# Shaping a minibinder against the ABC transporter domain of ABCA13

The target is the ABC transporter domain of human ATP-binding cassette sub-family A member 13 (ABCA13). Its site spans helices, loops and parts of strands, mixing hydrophobic side chains with polar and charged ones. The binder is an 85-residue minibinder.

Target sequence: VTLVSVTKEYEGHKAVVQDLSLTFYRDQITALLGTNGAGKTTIISMLTGLHPPTSGTIIINGKNLQTDLSRVRMELGVCPQQDILLDNLTVREHLLLFASIKAPQWTKKELHQQVNQTLQDVDLTQHQHKQTRALSGGLKRKLSLGIAFMGMSRTVVLDEPTSGVDPCSRHSLWDILLKYREGRTIIFTTHHLDEAEALSDRVAVLQHGRLRCCGPPFCLKEAYGQGLRLTLT

Starting binder: GSVAVRLIFESPSGKVIERKPRNIKELMDVYAELLENADGMEAIKLVSEGIQNAILGFLYVPADETLTHTFERDGWTIRVITEPD

Structure prediction before any mutation:
């Protein structure tokens, strides 16, 4: 995933994202670190294809997002900030539904095999026949991750994937993300420094719609040491 | 300053359901309703795709922007219009 000189302006407002050039690499987890208003929501909007950039280019898996949107979306997984689950479907039924959407080429046998693998990967096998209204928040978040990584999702964007989850469940979710790293480009948003340091191969620090620094997590030490301030909330 | 999402769901026979949920909680009620009116697996997939797009609209579209996305499967359509409230 590559952003080349990306700017996003909304009518009547200053540019919310300003001249952003950034690359996200396969086999890596990259954190977008910043406070609310740093531009994270607008970057997610552009990466998911809801809004085109005002200027610049976004390339995902060698495809121009603006000209190949439907093909890019088939290879794109998204885990929104809130769990989006039907109360009366079981865990297994959700996974079957979204697998059938994301991988229409799979046979019924392949689809069930991949759902079983996903249940194992996110530690939900014992809960697969429960309706989602019966799940705890941590288990709902695990299901949302399983849906995001389902099918042909080679690029996955996660919006604050552990927000509102207890510390023990947060570490379980971290372990799931680390498991899925191989073969995928993983991008997640956070405003928590400890999460960015624990999960990420690279951190991109955003401030006021601009990229302030990008590099391995140890580069945060230099960013803080040079007076770059991040307000944690 | 908030967004509204309008969903227009149409069957192959021309039956139309139009709803304007004000938030994600109301949107999930619309999701359940549209699934009850979806006949067959392709209609269920279509509704689910439309609802996913509507959720992204509530979460990630600024209050003064308008977007329209249309999805179609086997004669079923759903239009998702994210617009200022």
């Amino acid at each position: 995933v590559t952003l080349v000189s990306v700017t996003k302006e909304y009518e009547g407002h200053k540019a919310v994202v300003q001249d952003l050039s950034l690359t996200f690499y396969r086999d890596q987890i990259t954190a977008l670190l910043g406070t609310n208003g740093a531009g994270k929501t607008t970057i997610i909007s552009m990466l998911t294809g809801l809004h085109p950039p005002t200027s610049g280019t976004i390339i995902i898996n060698g495809k121009n997002l603006q000209t190949d949107l439907s093909r890019v979306r088939m290879e794109l997984g998204v885990c929104p900030q809130q769990d989006i689950l039907l109360d009366n479907l079981t865990v297994r039924e959700h996974l079957l539904l979204f697998a059938s959407i994301k991988a229409p080429q799979w046979t019924k046998k392949e689809l069930h095999q991949q759902v079983n693998q996903t249940l194992q990967d996110v530690d939900l096998t014992q809960h697969q026949h429960k309706q989602t209204r019966a799940l705890s928040g941590g288990l709902k978040r695990k299901l949302s991750l399983g849906i995001a990584f389902m099918g042909m999702s080679r690029t996955v964007v996660l919006d604050e994937p552990t927000s509102g989850v207890d510390p023990c469940s947060r570490h379980s979710l971290w372990d799931i993300l680390l498991k899925y790293r191989e073969g995928r480009t993983i991008i997640f948003t956070t405003h928590h420094l400890d999460e960015a340091e624990a999960l990420s191969d690279r951190v991109a620090v955003l401030q006021h719609g601009r990229l302030r620094c990008c590099g391995p997590p140890f580069c945060l030490k230099e960013a803080y040491g040079q007076g770059l301030r991040l307000t944690l909330t | 300053g908030s967004v509204a999402v309008r969903l227009i769901f149409e069957s192959p026979s021309g039956k139309v359901i139009e709803r304007k949920p004000r938030n994600i909680k109301e949107l999930m009620d619309v999701y359940a309703e549209l699934l009850e009116n979806a006949d067959g697996m392709e209609a269920i997939k279509l509704v689910s795709e439309g609802i996913q797009n509507a959720i992204l609209g509530f979460l990630y579209v600024p209050a003064d922007e308008t977007l329209t996305h249309t999805f179609e499967r086997d004669g079923w359509t759903i239009r998702v219009i994210t617009e200022p409230d």

At the outset, the binder's helix 1 meets target L86. Helix 2 runs from target F98 and I101, past I84, to T41 and D159, while the following loop and strand 3 lie against target Y10, L50 and H51.

Each candidate is made from the best design so far, the incumbent, and compared with it. All structures and changes in binding are computed predictions, not measurements.

## The end of helix 2 and strand 3

Swap in I55M and Y60D and the binder is predicted to end up weaker. Binder Y60 nestles among target T41, I44, S45 and L50, hydrogen-bonding to D159 and the Q81 backbone. Aspartate only grazes T41, and its negative charge is a poor match for D159. Binder M55 reaches beyond target I84 to P80, Q82 and D83, but the missing ring probably outweighs that gain. The starting design stays.

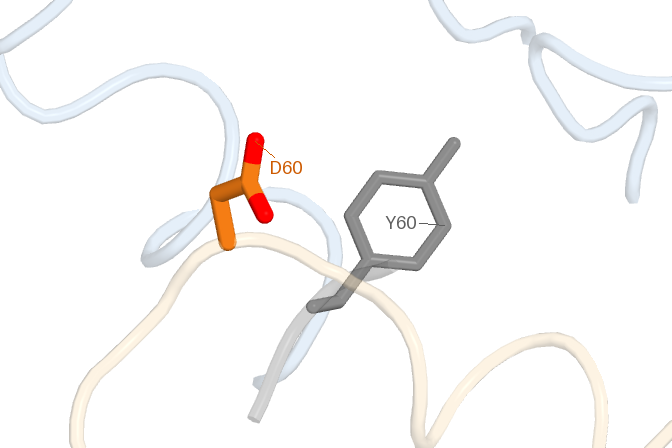
Y60D, with the old binder laid onto the new pose, the old side chain gray and the new orange; target residues, blue in close-ups, are too distant to draw here. These views use one predicted model apiece and draw its polar contacts as dashes; the text goes by what most predictions agree on, which may be fewer bonds.

In silico, the T70I candidate's affinity is on par with the incumbent's. Neither side chain at this strand 3 position keeps steady contact with the target, and the substitution is not retained.

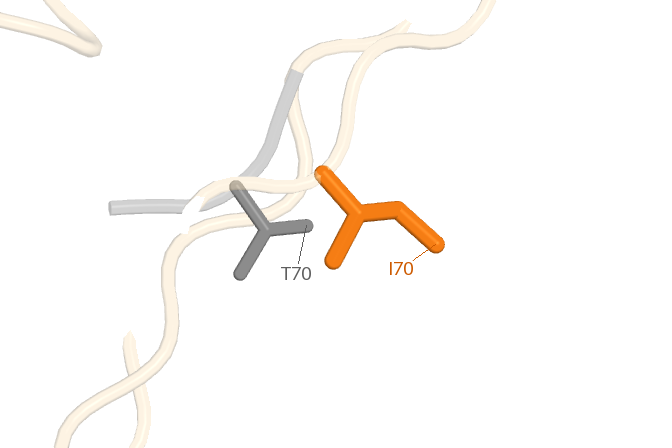
T70I, with no target residue near enough to draw.

Y60H with L67R is evaluated for its effect on binding, and the predicted call is strongly unfavorable. Histidine holds none of the tyrosine's contacts. On strand 3, arginine trades leucine's packing against target L50 and H51 for P52. Either loss could matter, and both substitutions are dropped.

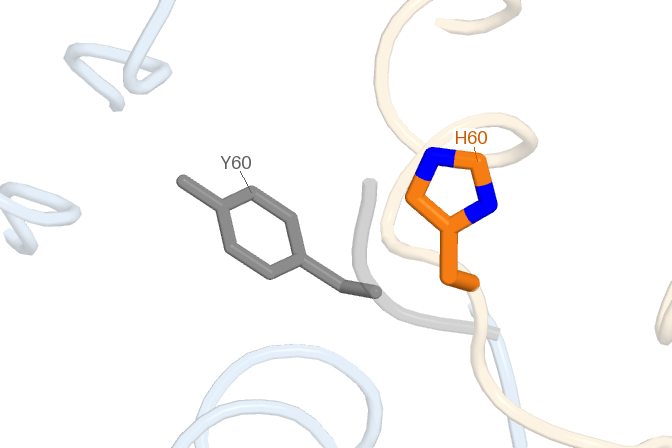
Y60H, with the old binder overlaid on the new pose and no target residue in range.

## Helix 1 and the hydrophobic patch

Swap in Y31E and the modelled binder ends up weaker. Glutamate on helix 1 still touches target L86, but binder L35 loses that contact, and binder Y60 loses its bond to the target Q81 backbone. A charge probably sits poorly beside leucine, and the incumbent stands.

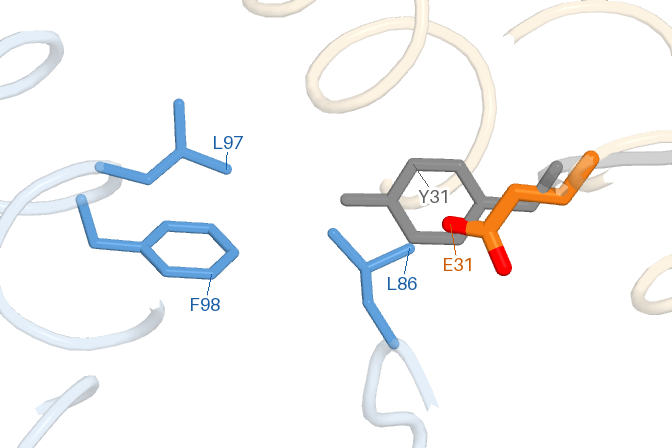
Y31E beside target L86, L97 and F98.

In silico, the Y31F candidate's affinity improves over the incumbent's. The pose shifts, taking the ring from target L86 to L97 and I101, where binder M28 joins it. Binder K25 now covers target L86. Without its hydroxyl, the ring is plausibly easier to bury among these hydrocarbon side chains. Y31F is carried forward.

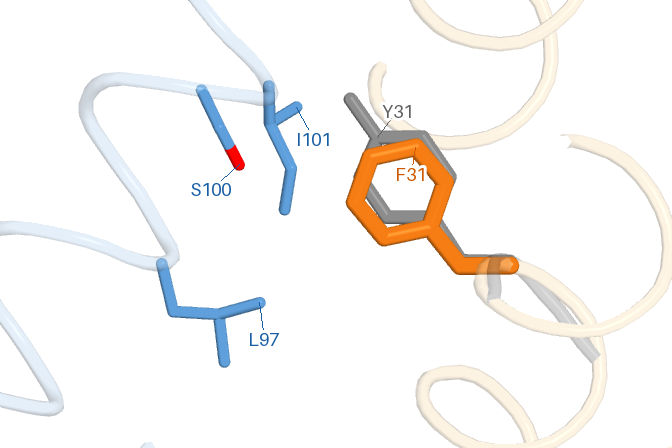
Y31F with target L97, S100 and I101, the old binder overlaid on the new pose.

For I51W with Q52W, both on helix 2, the predicted effect on binding is unfavorable. Both original residues rest on target I101, and glutamine also hydrogen-bonds to its backbone. In a shifted pose, binder W51 meets target I84 and F98, while W52 meets target P80. The combined bulk may force a poorer fit, and neither is kept.

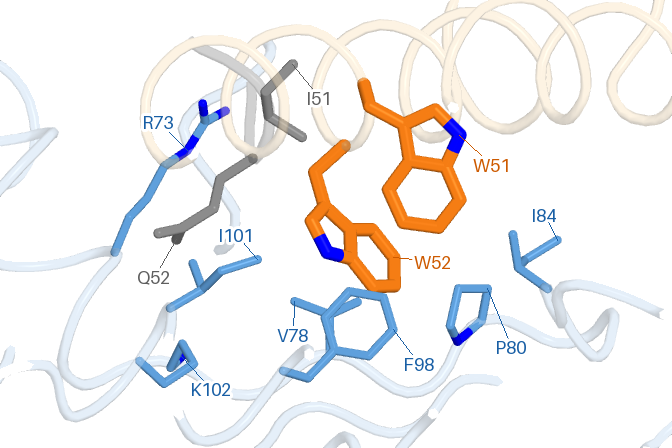
I51W and Q52W amid target residues including P80, I84, F98 and I101.

Swap in I24L, P62H and F71D and the binder is expected to be far weaker. Binder L24 settles against target I84, and H62 in the loop reaches target Y10, H13 and H51. On strand 3, however, aspartate gives up phenylalanine's hydrophobic contact with target L69, and the pose moves. That loss is a plausible cause, though not an isolated one. All three are discarded.

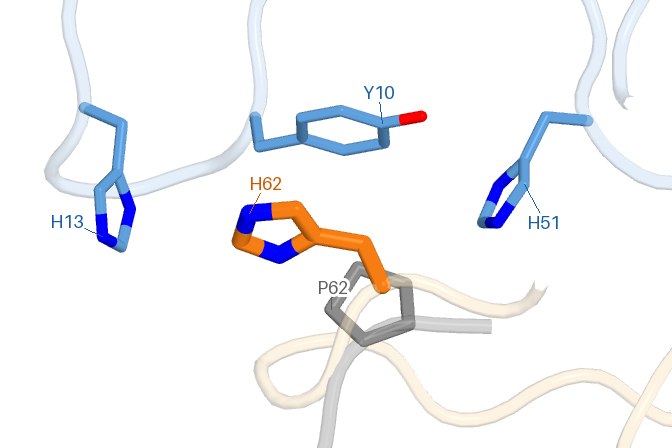
P62H with target Y10, H13 and H51, the old binder overlaid on the new pose.

With S48W and L67V, computed affinity improves over the incumbent's. The small serine on helix 2 touches target P104, whereas tryptophan spreads its broad ring over target F98 and I101. Valine keeps leucine's partners, target L50 and H51. Helix 1 also changes contacts, with binder I24 and M28 on target I84 and F31 on target L86. Both substitutions join Y31F in the incumbent.

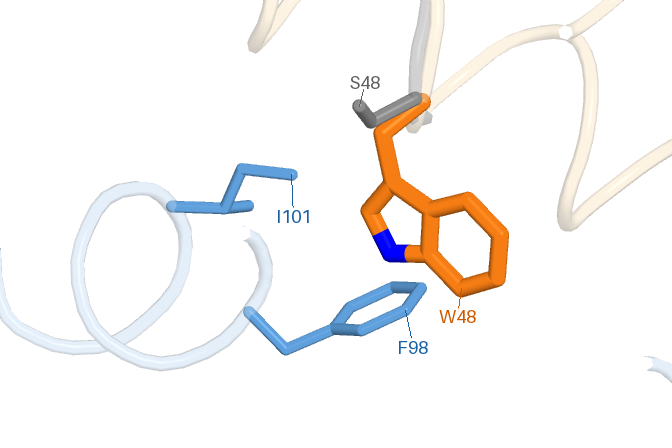
S48W with target F98 and I101, the old binder overlaid on the new pose.

F31R, N53D and V67L are evaluated together, and the predicted call is strongly unfavorable. In the incumbent, these positions meet target L86, R73 and the L50–H51 pair, respectively. The candidate cannot be placed reliably on the target, so its contacts offer no explanation. Putting charged arginine on a hydrophobic face is a reasonable suspect. The incumbent is unchanged.

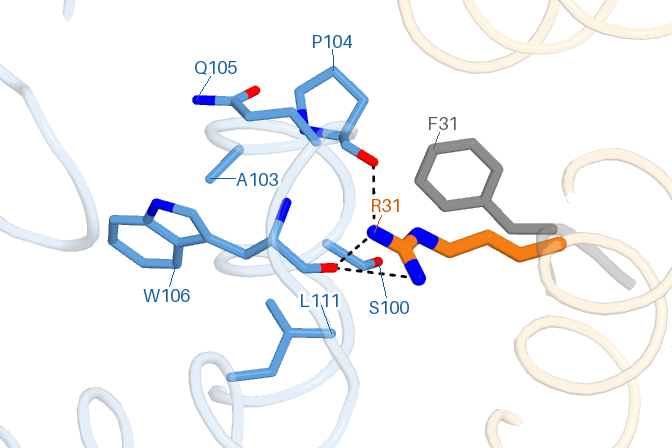
F31R near target S100, P104 and W106, the old binder overlaid on the new pose.

## Along helix 2

Swap in S13D and L59H and the candidate is predicted to bind much like the incumbent. Binder position 13, in a loop, has no lasting target contact either way, and histidine rests on target P80 as leucine does. Neither is adopted here.

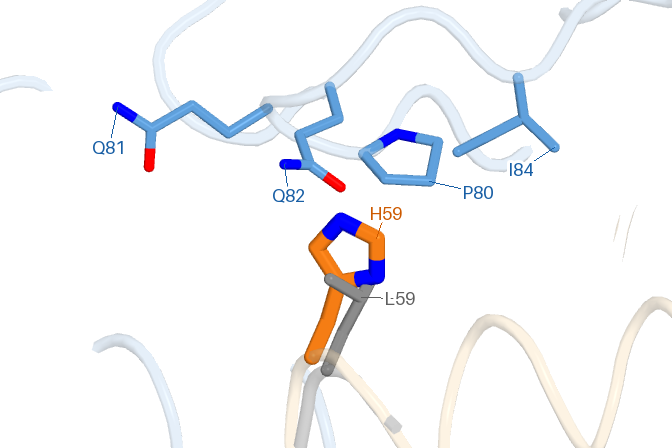
L59H beside target P80, Q81, Q82 and I84.

In silico, the W48S candidate's affinity declines relative to the incumbent's. Serine touches target I101 and P104 but leaves F98, and helix 1 returns to its earlier contacts. Because binder V67 stays in place, this reversal isolates the value of the tryptophan, which is retained.

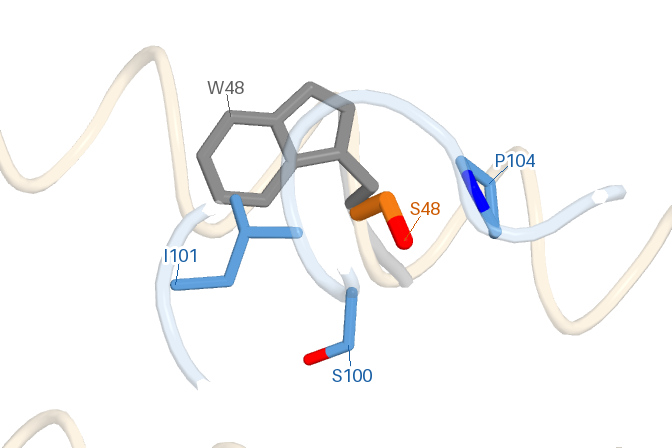
W48S with target S100, I101 and P104, the old binder overlaid on the new pose.

Y60W is evaluated for its effect on binding, and the computed call is unfavorable. Tryptophan keeps tyrosine's partners, including the hydrogen bond to target D159, and adds target T48, L50 and V78. The contacts do not explain the decline, though the larger ring may fit with some strain. Tyrosine stays.

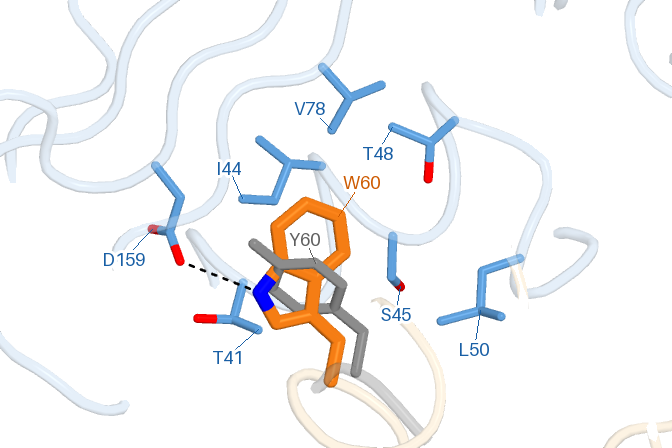
Y60W among target T41, I44, S45, T48, L50, V78 and D159.

Swap in G57L and the modelled binder ends up far weaker. Glycine only brushes target L50, while leucine presses against it. Meanwhile binder E65 loses its hydrogen bond to the target E11 backbone, and binder V67 leaves target H51. Glycine probably allows a close approach that leucine obstructs, and it remains in place.

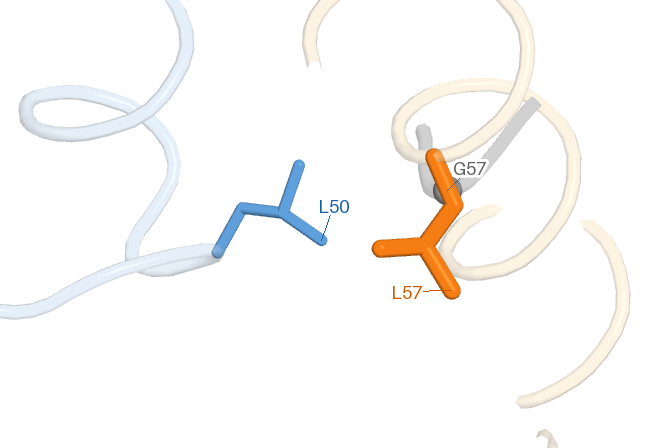
G57L beside target L50.

With N53D, L59H and V67L, computed affinity improves over the incumbent's. Aspartate turns a hydrogen bond with positively charged target R73 into a salt bridge. Binder H59 stays on target P80, the restored L67 stays on target L50 and H51, and binder E65 moves its hydrogen bond from target E11 to H51. The charge pair is an appealing explanation, but no candidate tests it alone. All three are carried forward, and the result points to F31R as the earlier problem alongside N53D and V67L.

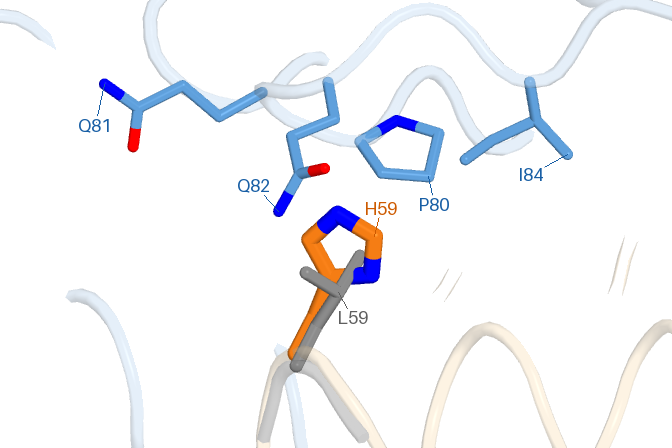
L59H with target P80, Q81, Q82 and I84.

For W48F with P62M, the predicted effect on binding is strongly unfavorable. Phenylalanine still meets target F98 and I101, and methionine adds target H13 to proline's contact with Y10. Yet helix 1 loses contacts with target I84, L85 and L97. The smaller ring may support that packing less well, or the loop may need proline's rigidity. Neither substitution is kept.

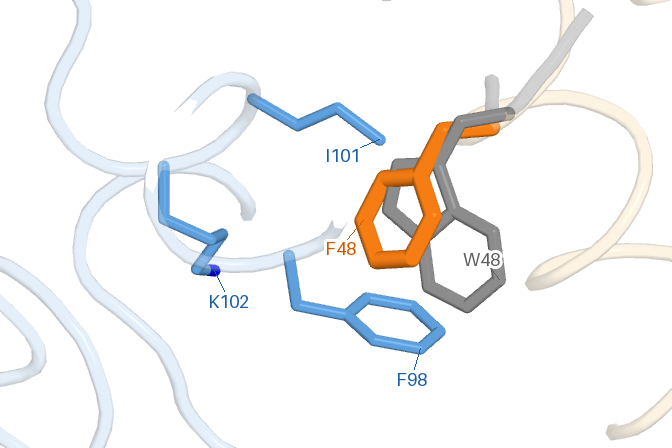
W48F beside target F98, I101 and K102.

## Across both helices

Swap in I44V, D53N and H59A and the binder is predicted to be slightly weaker. Valine still touches target I101, but the salt bridge to target R73 reverts to a hydrogen bond, and alanine loses hold of target P80. Either loss could account for the small decline. The incumbent stands.

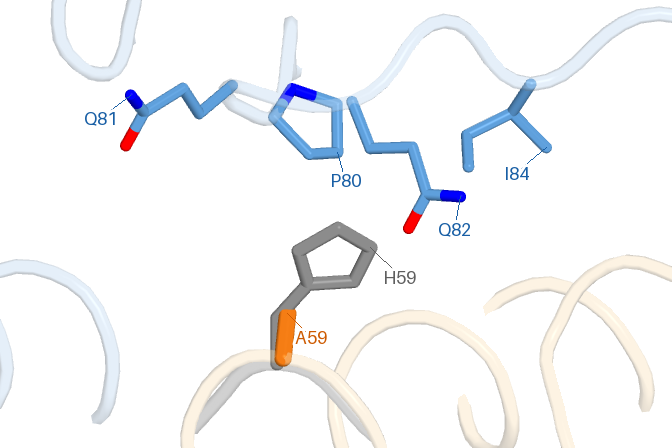
H59A near target P80, Q81, Q82 and I84.

In silico, the candidate with I44V and E49D is on par with the incumbent in affinity. Both side chains shorten but keep their chemistry: valine lies against target I101, and aspartate preserves the hydrogen bond to target S70. The pair appears tolerated but is not adopted.

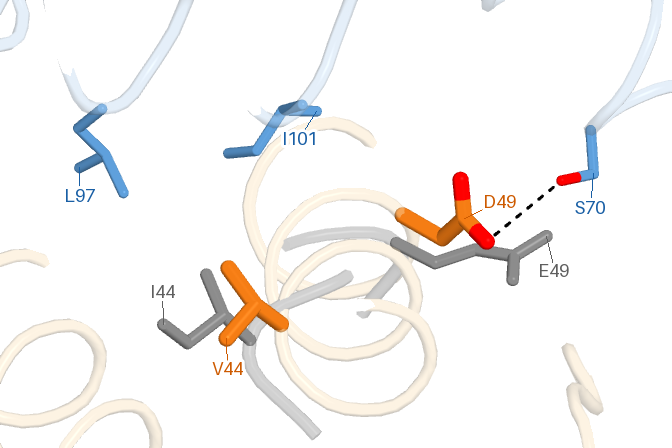
I44V and E49D with target S70, L97 and I101.

F31Y, H59A and T70I are evaluated together, and the predicted call is strongly unfavorable. The pose shifts, and tyrosine leaves target L86 for L97 and I101, hydrogen-bonding to S100 and the I101 backbone. Binder M28 loses target I84 and L85. Binder A59 still touches target P80, and I70 has no steady partner. Given the milder results of other candidates carrying H59A or T70I, the restored hydroxyl is the likeliest cause. None is retained.

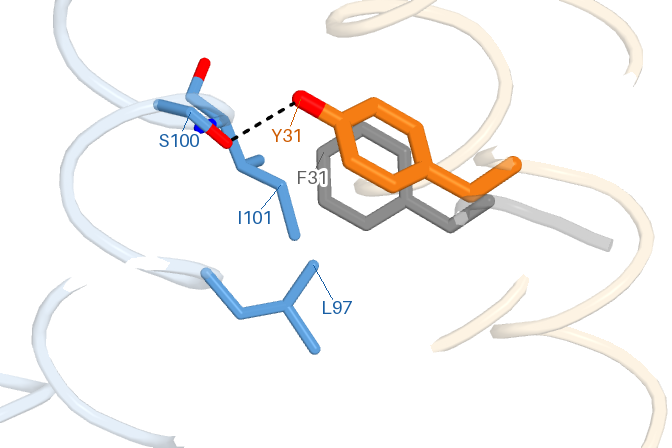
F31Y with target L97, S100 and I101, the old binder overlaid on the new pose.

## The whole interface

The best design carries Y31F, S48W, N53D and L59H, with binder position 67 back at leucine. It is predicted to bind far better than the starting design, and its interface is modelled with confidence.

Final binder: GSVAVRLIFESPSGKVIERKPRNIKELMDVFAELLENADGMEAIKLVWEGIQDAILGFHYVPADETLTHTFERDGWTIRVITEPD

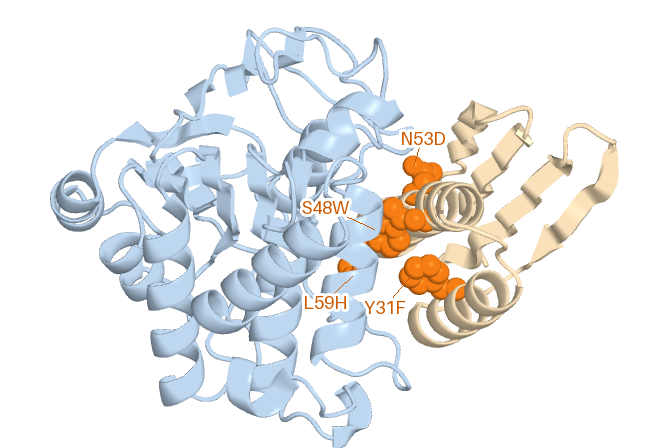
The final complex, with the target pale blue, the binder pale orange and side chains that differ from the start as orange spheres.

The predictions favor a hydrophobic face over target I84, L85, L86, L97, F98 and I101. Phenylalanine at binder position 31 and tryptophan at 48 have the clearest support, with I24, M28 and L35 packing around them. At the end of helix 2, they favor tyrosine at 60, which fits against target T41, I44 and S45 while hydrogen-bonding to D159, and glycine at 57 beside target L50.

More tentatively, since these positions change only in combination, they favor aspartate at binder position 53 opposite target R73, a side chain at 59 that reaches target P80, proline at 62 against target Y10, and an aliphatic residue at 67 over target L50 and H51. They argue against a charge or hydroxyl at binder position 31, a small residue at 48, paired tryptophans at 51 and 52, bulk at 57, and replacing Y60, even with a larger ring that touches more of the target.